The target is the PH domain of human spermatogenesis-associated protein 13: ELIHSGELTKITKQGKSQQRTFFLFDHQLVSCKKDLLRRDMLYYKGRLDMDEMELVDLGDGRDKDCNLSVKNAFKLVSRTTDEVYLFCAKKQEDKARWLQACADERR

The starting design is a minibinder of 81 residues: SQAARDRRIIRLARRIFRRILRSKLSPVEKLRALQRLIARLASSRSERVQRLADRLNRMANRRFGLPQDSDFGPGAAAPDD

The two are predicted to dock like this:
Amino acid sequence: ELIHSGELTKITKQGKSQQRTFFLFDHQLVSCKKDLLRRDMLYYKGRLDMDEMELVDLGDGRDKDCNLSVKNAFKLVSRTTDEVYLFCAKKQEDKARWLQACADERR
Amino acid sequence: SQAARDRRIIRLARRIFRRILRSKLSPVEKLRALQRLIARLASSRSERVQRLADRLNRMANRRFGLPQDSDFGPGAAAPDD
Repeated sequence: ELIHSGELTKITKQGKSQQRTFFLFDHQLVSCKKDLLRRDMLYYKGRLDMDEMELVDLGDGRDKDCNLSVKNAFKLVSRTTDEVYLFCAKKQEDKARWLQACADERR
Repeated sequence: SQAARDRRIIRLARRIFRRILRSKLSPVEKLRALQRLIARLASSRSERVQRLADRLNRMANRRFGLPQDSDFGPGAAAPDD
């Protein structure tokens, strides 16, 4: 069942910003890219198993993993591979909603 | 059983995938339908169903000339930046 959805910027390992629409389901986070011209068209870009992810809340400022200043950010870190996924919300309240949604998924 | 449910879902999903591709829908309508199917499969708790979602996505991307990159997984780089 869908818990939460919204826009986040995903920061790649190379420090590049990717605009994505995310859908948080029970146990799964699904990433989609919105078509530039047809806003109701979404392209599936991948998924994460939330059961293997550790949620890391970040303060604003310099992030050592990507060497960039980030704002309204959080990370998901794989317990099995140690892979780090970095996300930034447009506003702090959006970040807060994502953190709450992830906490709700974990119950 | 869960395995039986998964096999049924996989067979149905493959049938739907082929039906969409062979339909008279426009390319945009086909892509929309395929992407909805793939996202539904990707949201599953079943690893078998999740892997089907990834496989069908690669096939759809190839068919429609879209990038084969993924946001997650080993070396998750997005060349379509």

The site is a surface of β-strands and adjoining loops, centred on the target strand that runs from Leu42 to Asp49. The binder's second and third helices lie against target Tyr43, Tyr44 and Arg47. The loop after them reaches a basic cluster of target Lys10, Arg20 and Lys45, next to the nonpolar side chains of Phe22 and Leu48. All structures and outcomes described here come from computation, and none has been measured in the laboratory.

Round 1 makes the swap Asp71→Glu in the binder's C-terminal loop. The aspartate forms a salt bridge with target Arg20 and a hydrogen bond to Ser31, while its backbone bonds to Lys10 and Lys45. The variant is predicted to bind worse than the start, which remains the running best. No reliable pose emerges, but since the charge is conserved, the extra methylene is the likely problem.

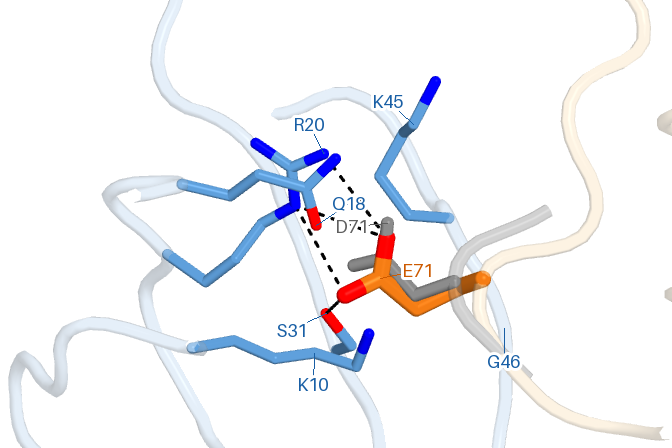
Asp71→Glu, with the old side chain in gray, the new one in orange, and target residues including Lys10, Arg20, Ser31 and Lys45 in blue. In every panel, a dashed line is a polar contact in that particular model; the description keeps to bonds found in a majority of the models.

Round 2 tries Ala78→Gln farther along the same loop, where alanine has no lasting contact with the target. The predicted effect is neutral, and the swap is not kept. Glutamine finds no steady partner either.

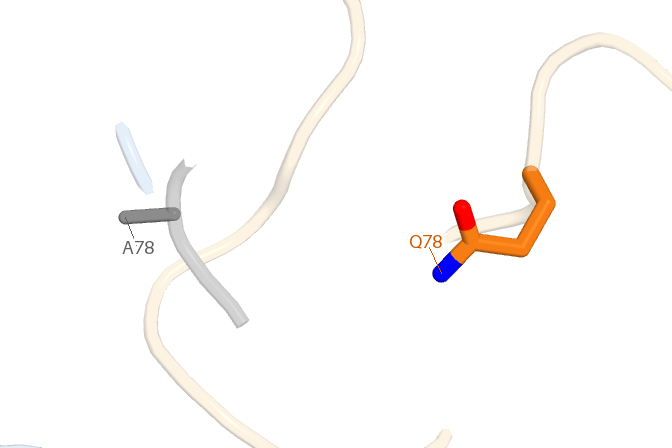
Ala78→Gln, with the old binder overlaid on the new pose and no target residue near enough to draw.

Round 3 combines two loop swaps, Arg45→Leu and Phe72→Thr. The arginine pairs with target Asp26 and hydrogen-bonds to His27, while the phenyl ring lies among target residues that include Phe22, Gly46, Leu48, Tyr85 and Phe87. This variant scores far below the running best and cannot be placed with confidence. Losing either a salt bridge or a large nonpolar contact could be costly, and the two effects cannot be separated here.

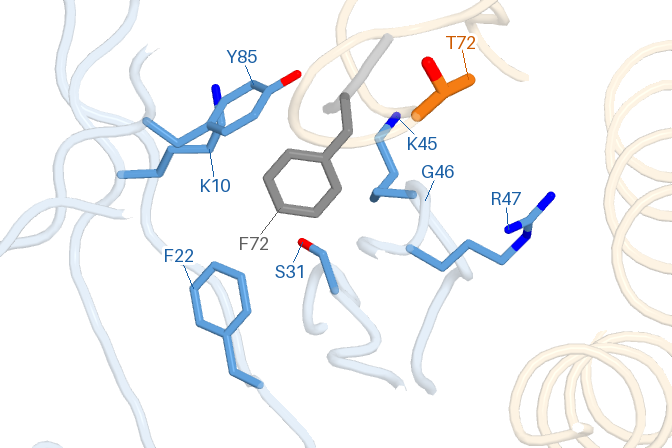
Phe72→Thr, overlaid on the earlier pose near target Phe22, Gly46 and Tyr85.

Round 4 pairs Asp71→Glu with Phe72→Val, changing the neighbours that meet the target's basic cluster and the nonpolar patch beside it. The result is a far poorer predicted binder, with no dependable pose. The drop exceeds that for Glu71 alone, which suggests that valine adds a penalty, probably because a small branched side chain cannot cover the surface that a ring does.

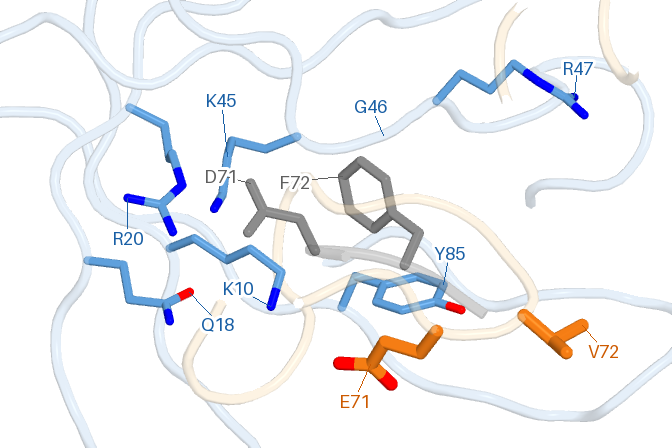
Asp71→Glu and Phe72→Val, overlaid on the earlier pose with target Lys10, Arg20, Lys45 and Tyr85.

Round 5 alters the second helix with Ile38→Val and Ser43→Asn. The isoleucine rests against target Tyr44, and the serine against Phe25. By the model, the variant is much less likely to bind, so the start is still the running best. Its placement is uncertain. Valine may reach the tyrosine less well, or asparagine may crowd the strand surface, but neither is tested alone.

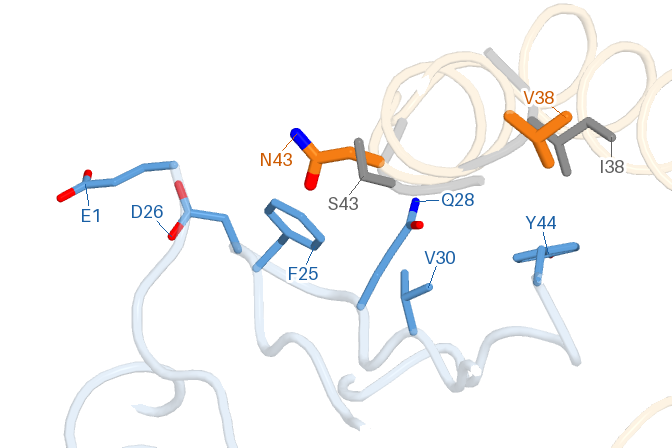
Ile38→Val and Ser43→Asn with target Phe25, Gln28, Val30 and Tyr44.

Round 6 introduces Ser43→Gly and Asp69→His, replacing the serine beside target Phe25 and a loop aspartate that forms a salt bridge with target Lys45. The predicted effect is large and positive, and both swaps enter the running best. Gly43 only grazes target Phe25, Gln28 and Val30, and His69 hardly reaches Lys45. Elsewhere, binder Gln50 gains contact with target Gln28, while binder Arg32 and Phe72 lose touch with target Met41 and Phe87, respectively. These contacts do not readily explain the gain. Removing the serine side chain may let the helix settle closer, though the credit belongs to the pair.

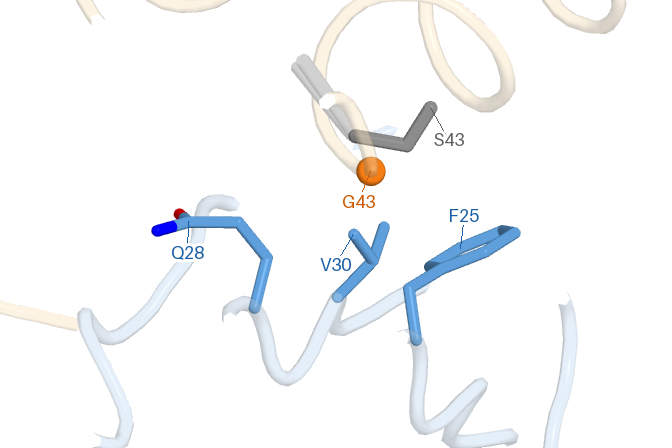
Ser43→Gly beside target Phe25, Gln28 and Val30.

Round 7 applies Ile38→Met and Asp71→Lys to this new background, where the old residues meet target Tyr44 and the basic cluster. The variant is predicted to bind far worse, and its pose is unresolved. A positive charge among target Lys10, Arg20 and Lys45 is a plausible cause, although the methionine may contribute.

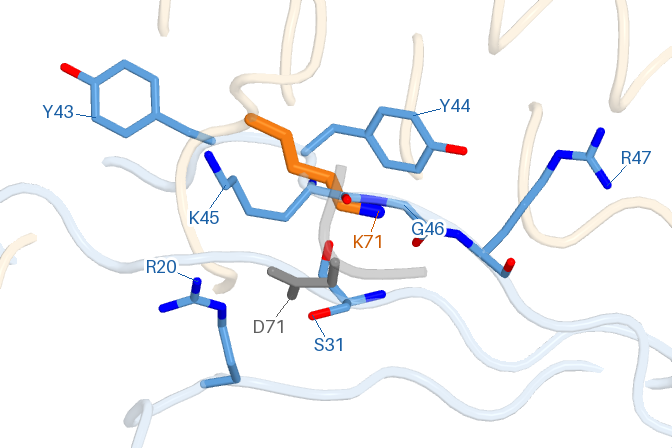
Asp71→Lys, overlaid on the earlier pose near target Arg20, Ser31 and Lys45.

In round 8, Ala42→Met accompanies Asp71→Leu. The alanine sits in the second helix against target Val30 and Tyr44, and the aspartate holds target Arg20 and Ser31. The pair scores far below the running best and yields no trustworthy complex. Leucine is close to aspartate in size but has neither its charge nor its side-chain hydrogen bonding, and methionine may be too long for the space alanine fills. Either could account for the loss.

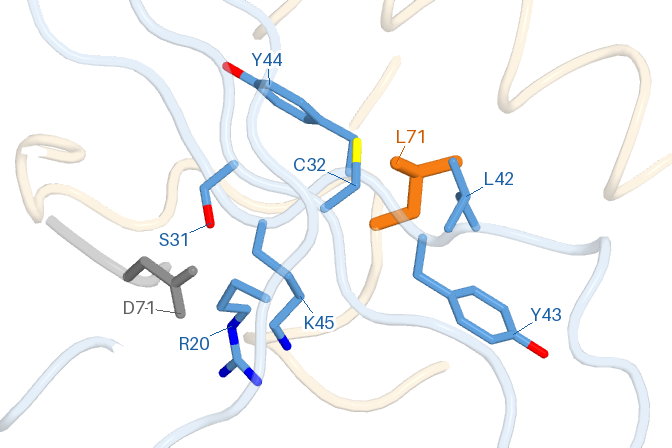
Asp71→Leu, overlaid on the earlier pose beside target Arg20, Ser31, Tyr43 and Lys45.

Round 9 tests Asn57→Met in the third helix together with Phe72→Tyr. The asparagine lies against target Tyr44, and the ring touches target Lys10, Ser31, Gly46, Arg47, Leu48 and Tyr85. The variant is a poorer predicted binder and is set aside. Met57 still meets the target tyrosine, and binder Arg32 regains target Met41, but Tyr72 no longer touches Lys10 or Ser31. Its neighbour Asp71 also loses its backbone bond to target Lys10 and its close fit against Arg20 and Ser31. The added hydroxyl may displace the loop, though a cost from methionine is not excluded.

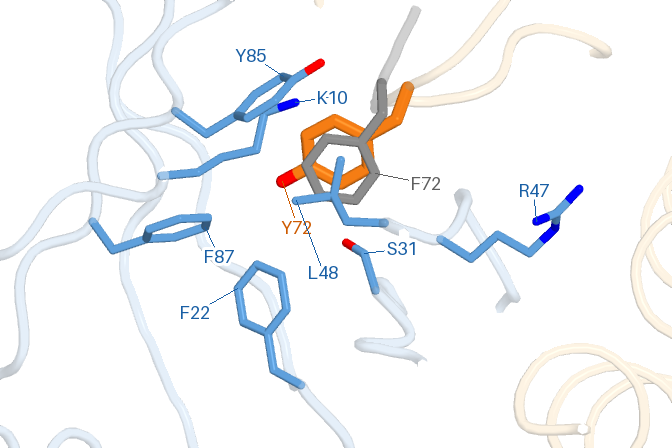
Phe72→Tyr among target Lys10, Phe22, Leu48, Tyr85 and Phe87.

Round 10 shortens an amide side chain in the third helix with Gln50→Asn. The glutamine touches target Gln28 and Arg47 and hydrogen-bonds to the latter. This design is predicted to bind better and becomes the running best. Asparagine stays against both residues but gives up the hydrogen bond, so the contacts alone do not account for the improvement. A shorter, less flexible side chain may simply fit between them at lower cost.

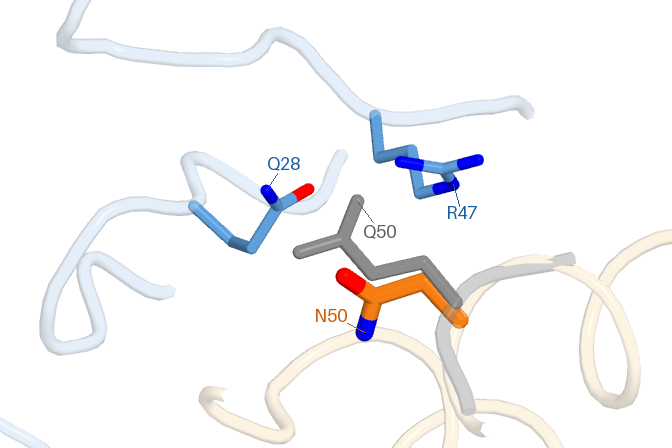
Gln50→Asn with target Gln28 and Arg47.

Round 11 places Ala4→Glu in the first helix, at a position with no regular target partner. The variant scores about level with the running best and is not carried forward. Glutamate also stays clear of the target. A backbone hydrogen bond from binder Gly73 to target Tyr85 disappears without evident cost.

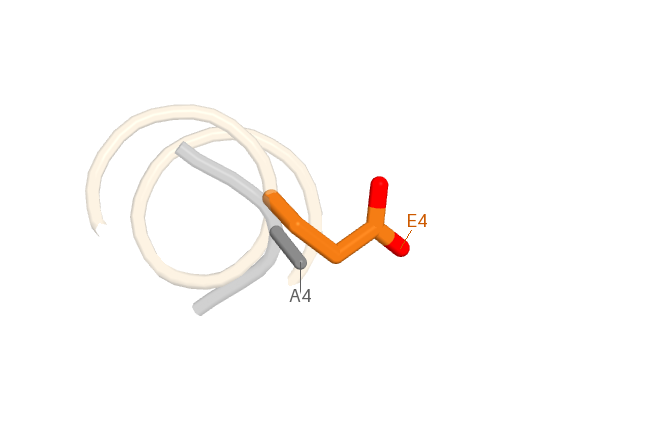
Ala4→Glu, with no target residue close enough to show.

Round 12 makes the single swap Asp71→Phe, removing the carboxylate that engages target Arg20 and Ser31. The predicted effect is strongly negative, and the model settles on no clear pose. This time the loss belongs to position 71 alone. A bulky, uncharged ring presumably suits neither the dimensions nor the polarity of this spot.

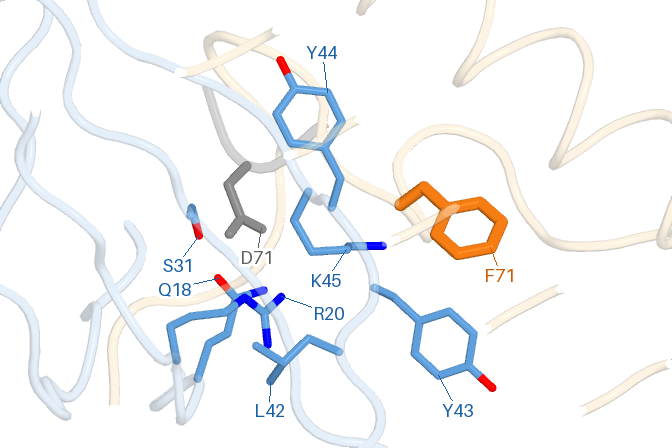
Asp71→Phe, overlaid on the earlier pose near target Gln18, Arg20, Ser31 and Lys45.

Round 13 repeats Asp71→Glu on the present running best, whose aspartate still bonds to target Lys10, Arg20, Ser31 and Lys45. Again the variant is predicted to bind worse. Glutamate keeps the salt bridge to Arg20, the hydrogen bond to Ser31 and the backbone pairing with Lys45. However, the backbone bond to Lys10 goes, as does the bond from binder Ser70 to the backbone of target Lys45. The loop seems to accommodate the longer acid at the expense of the hydrogen bonds around it.

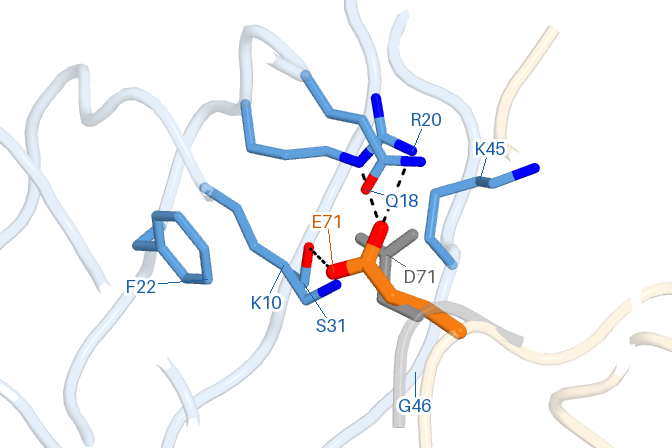
Asp71→Glu among target Lys10, Arg20, Ser31 and Lys45.

Round 14 brings Ala39→Ile to the second helix, where the alanine makes no consistent contact. The design scores far above the running best and takes its place. Isoleucine reaches target Cys32 and Leu42. The likely benefit is burial of nonpolar strand surface that a methyl group is too short to cover.

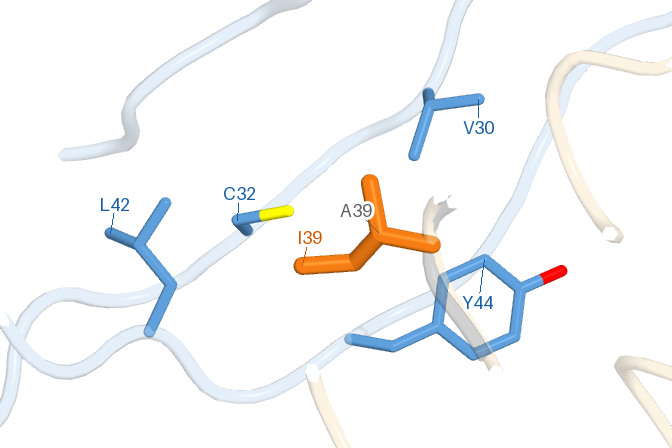
Ala39→Ile with target Val30, Cys32, Leu42 and Tyr44.

Round 15 tries Asp71→Gln, putting a neutral amide in place of the acid in the target's basic cluster. By the model, this variant is less likely to bind, and aspartate stays. Glutamine hydrogen-bonds to target Gln18 and Arg20 but lacks the salt bridge, the Ser31 bond and the old backbone bonds. Binder Phe72 takes over the backbone pairing with target Lys45 and adds contact with Phe22 and Phe87, apparently without making up the difference.

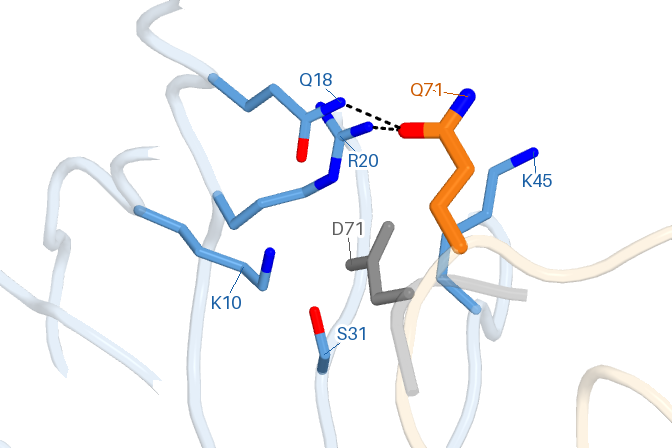
Asp71→Gln near target Lys10, Gln18, Arg20, Ser31 and Lys45.

Round 16 makes the same chemical exchange in the third helix, Asp54→Gln. This aspartate has a hydrogen bond with target Tyr44 and a salt bridge with Arg47. The predicted effect is negative, leaving the running best unchanged. Glutamine only brushes the two partners. Nearby contacts shift as well, with binder Asn50 leaving target Gln28 to bond with Arg47 and binder Ala42 losing target Val30. A short carboxylate appears better able to hold the tyrosine and the arginine together.

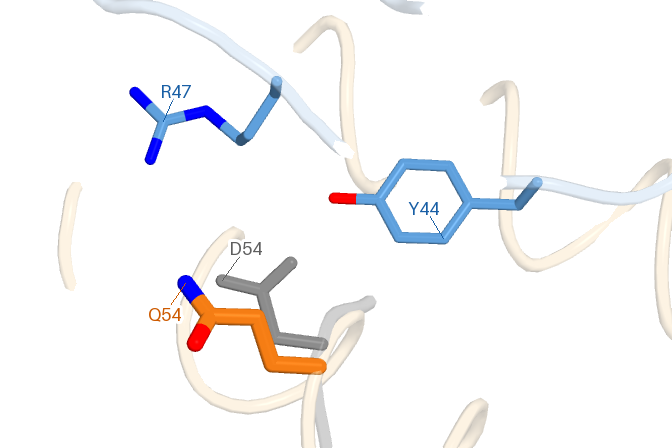
Asp54→Gln beside target Tyr44 and Arg47.

Round 17 introduces Val28→Glu near the start of the second helix, where valine leans on target Arg38. Predicted binding is essentially unchanged, and valine is retained. Glutamate keeps the contact and adds a salt bridge, while binder Leu31 loses touch with target Met41. An ion pair with a loop at the edge of the site may do little more than repay the cost of displacing water from its charges.

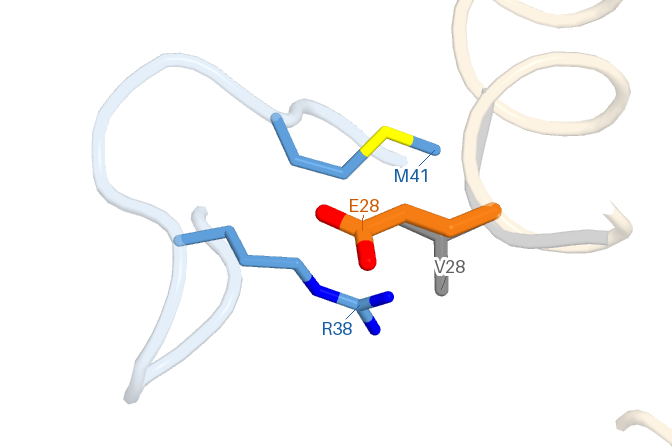
Val28→Glu with target Arg38 and Met41.

Round 18 uses Leu66→Gly to remove a loop side chain that lies against target Tyr43. The variant scores on a par with the running best, which stays as it is. Glycine scarcely meets the ring, but binder Leu31 and Pro67 now touch it and may compensate. Among other shifts, the salt bridge from binder Arg45 to target Asp26 is lost, suggesting that it is not essential.

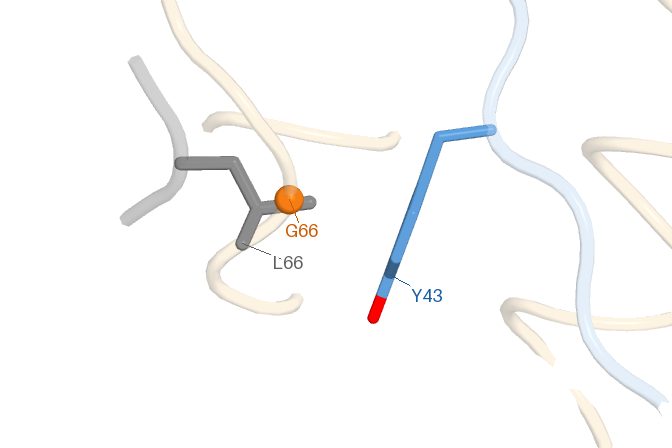
Leu66→Gly next to target Tyr43.

Round 19 combines Leu52→Val in the third helix with Ala77→Gly in the C-terminal loop. The leucine has no stable target contact, and the alanine just skims target Gln14. The model finds the variant about as likely to bind, and neither swap is kept. Val52 remains outside the interface, and Gly77 passes lightly over target Thr12, Gln14 and Gln18. The backbone of binder Ala78 bonds to target Gln18 and binder Asp80 meets target Lys33, but such contacts near a chain end probably add little.

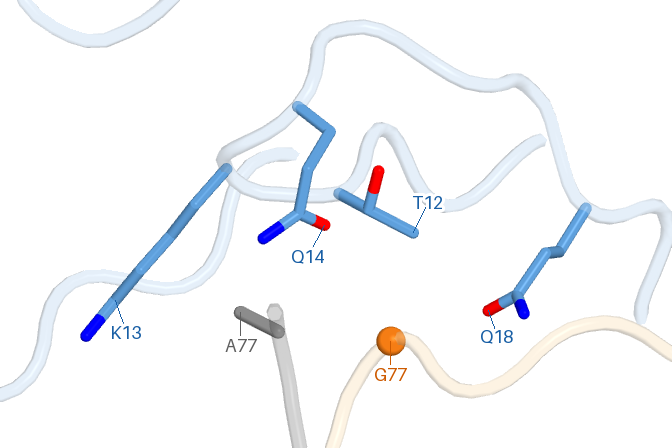
Ala77→Gly near target Thr12, Lys13, Gln14 and Gln18.

The best design overall is that of round 14, which carries Ala39→Ile, Ser43→Gly, Gln50→Asn and Asp69→His. It is predicted to bind far better than the start, and its interface is modelled with confidence.

Its sequence is: SQAARDRRIIRLARRIFRRILRSKLSPVEKLRALQRLIIRLAGSRSERVNRLADRLNRMANRRFGLPQHSDFGPGAAAPDD

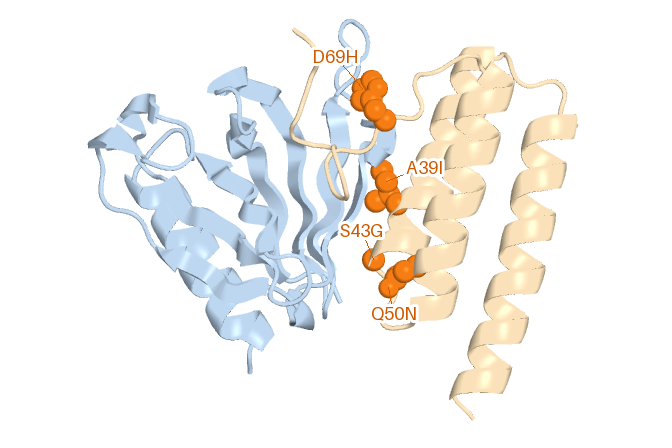
The whole final complex, with the target in pale blue, the binder in pale orange and the side chains that differ from the start as orange spheres.

Against this target, the predictions favor a binder loop that presents a short acid next to a plain aromatic ring. Asp71 pairs with target Arg20 and Ser31 while its backbone bonds to Lys10 and Lys45. Both length and charge seem to matter there, since glutamate and glutamine score lower and phenylalanine far lower, as do the double swaps containing lysine or leucine. Binder Phe72 covers the patch around target Gly46, Leu48 and Tyr85. Every variant that replaces it fares worse, although each also carries a second swap.

On the helices, the predictions favor a sizeable nonpolar side chain such as isoleucine at binder position 39, over target Cys32 and Leu42. They also favor short polar residues around target Arg47, with asparagine at binder position 50 and aspartate at 54, where it holds target Tyr44 as well. Binder Gly43 and His69 are supported as a pair, and keeping Ile38 and Ala42 against target Tyr44 is prudent, though that evidence also comes from double swaps. The changes tried at binder positions 4, 28, 52, 66, 77 and 78 make little predicted difference. The things to avoid are extra length, bulk or positive charge at position 71, replacement of the phenyl ring at 72, and loss of the carboxylate at 54 or 71.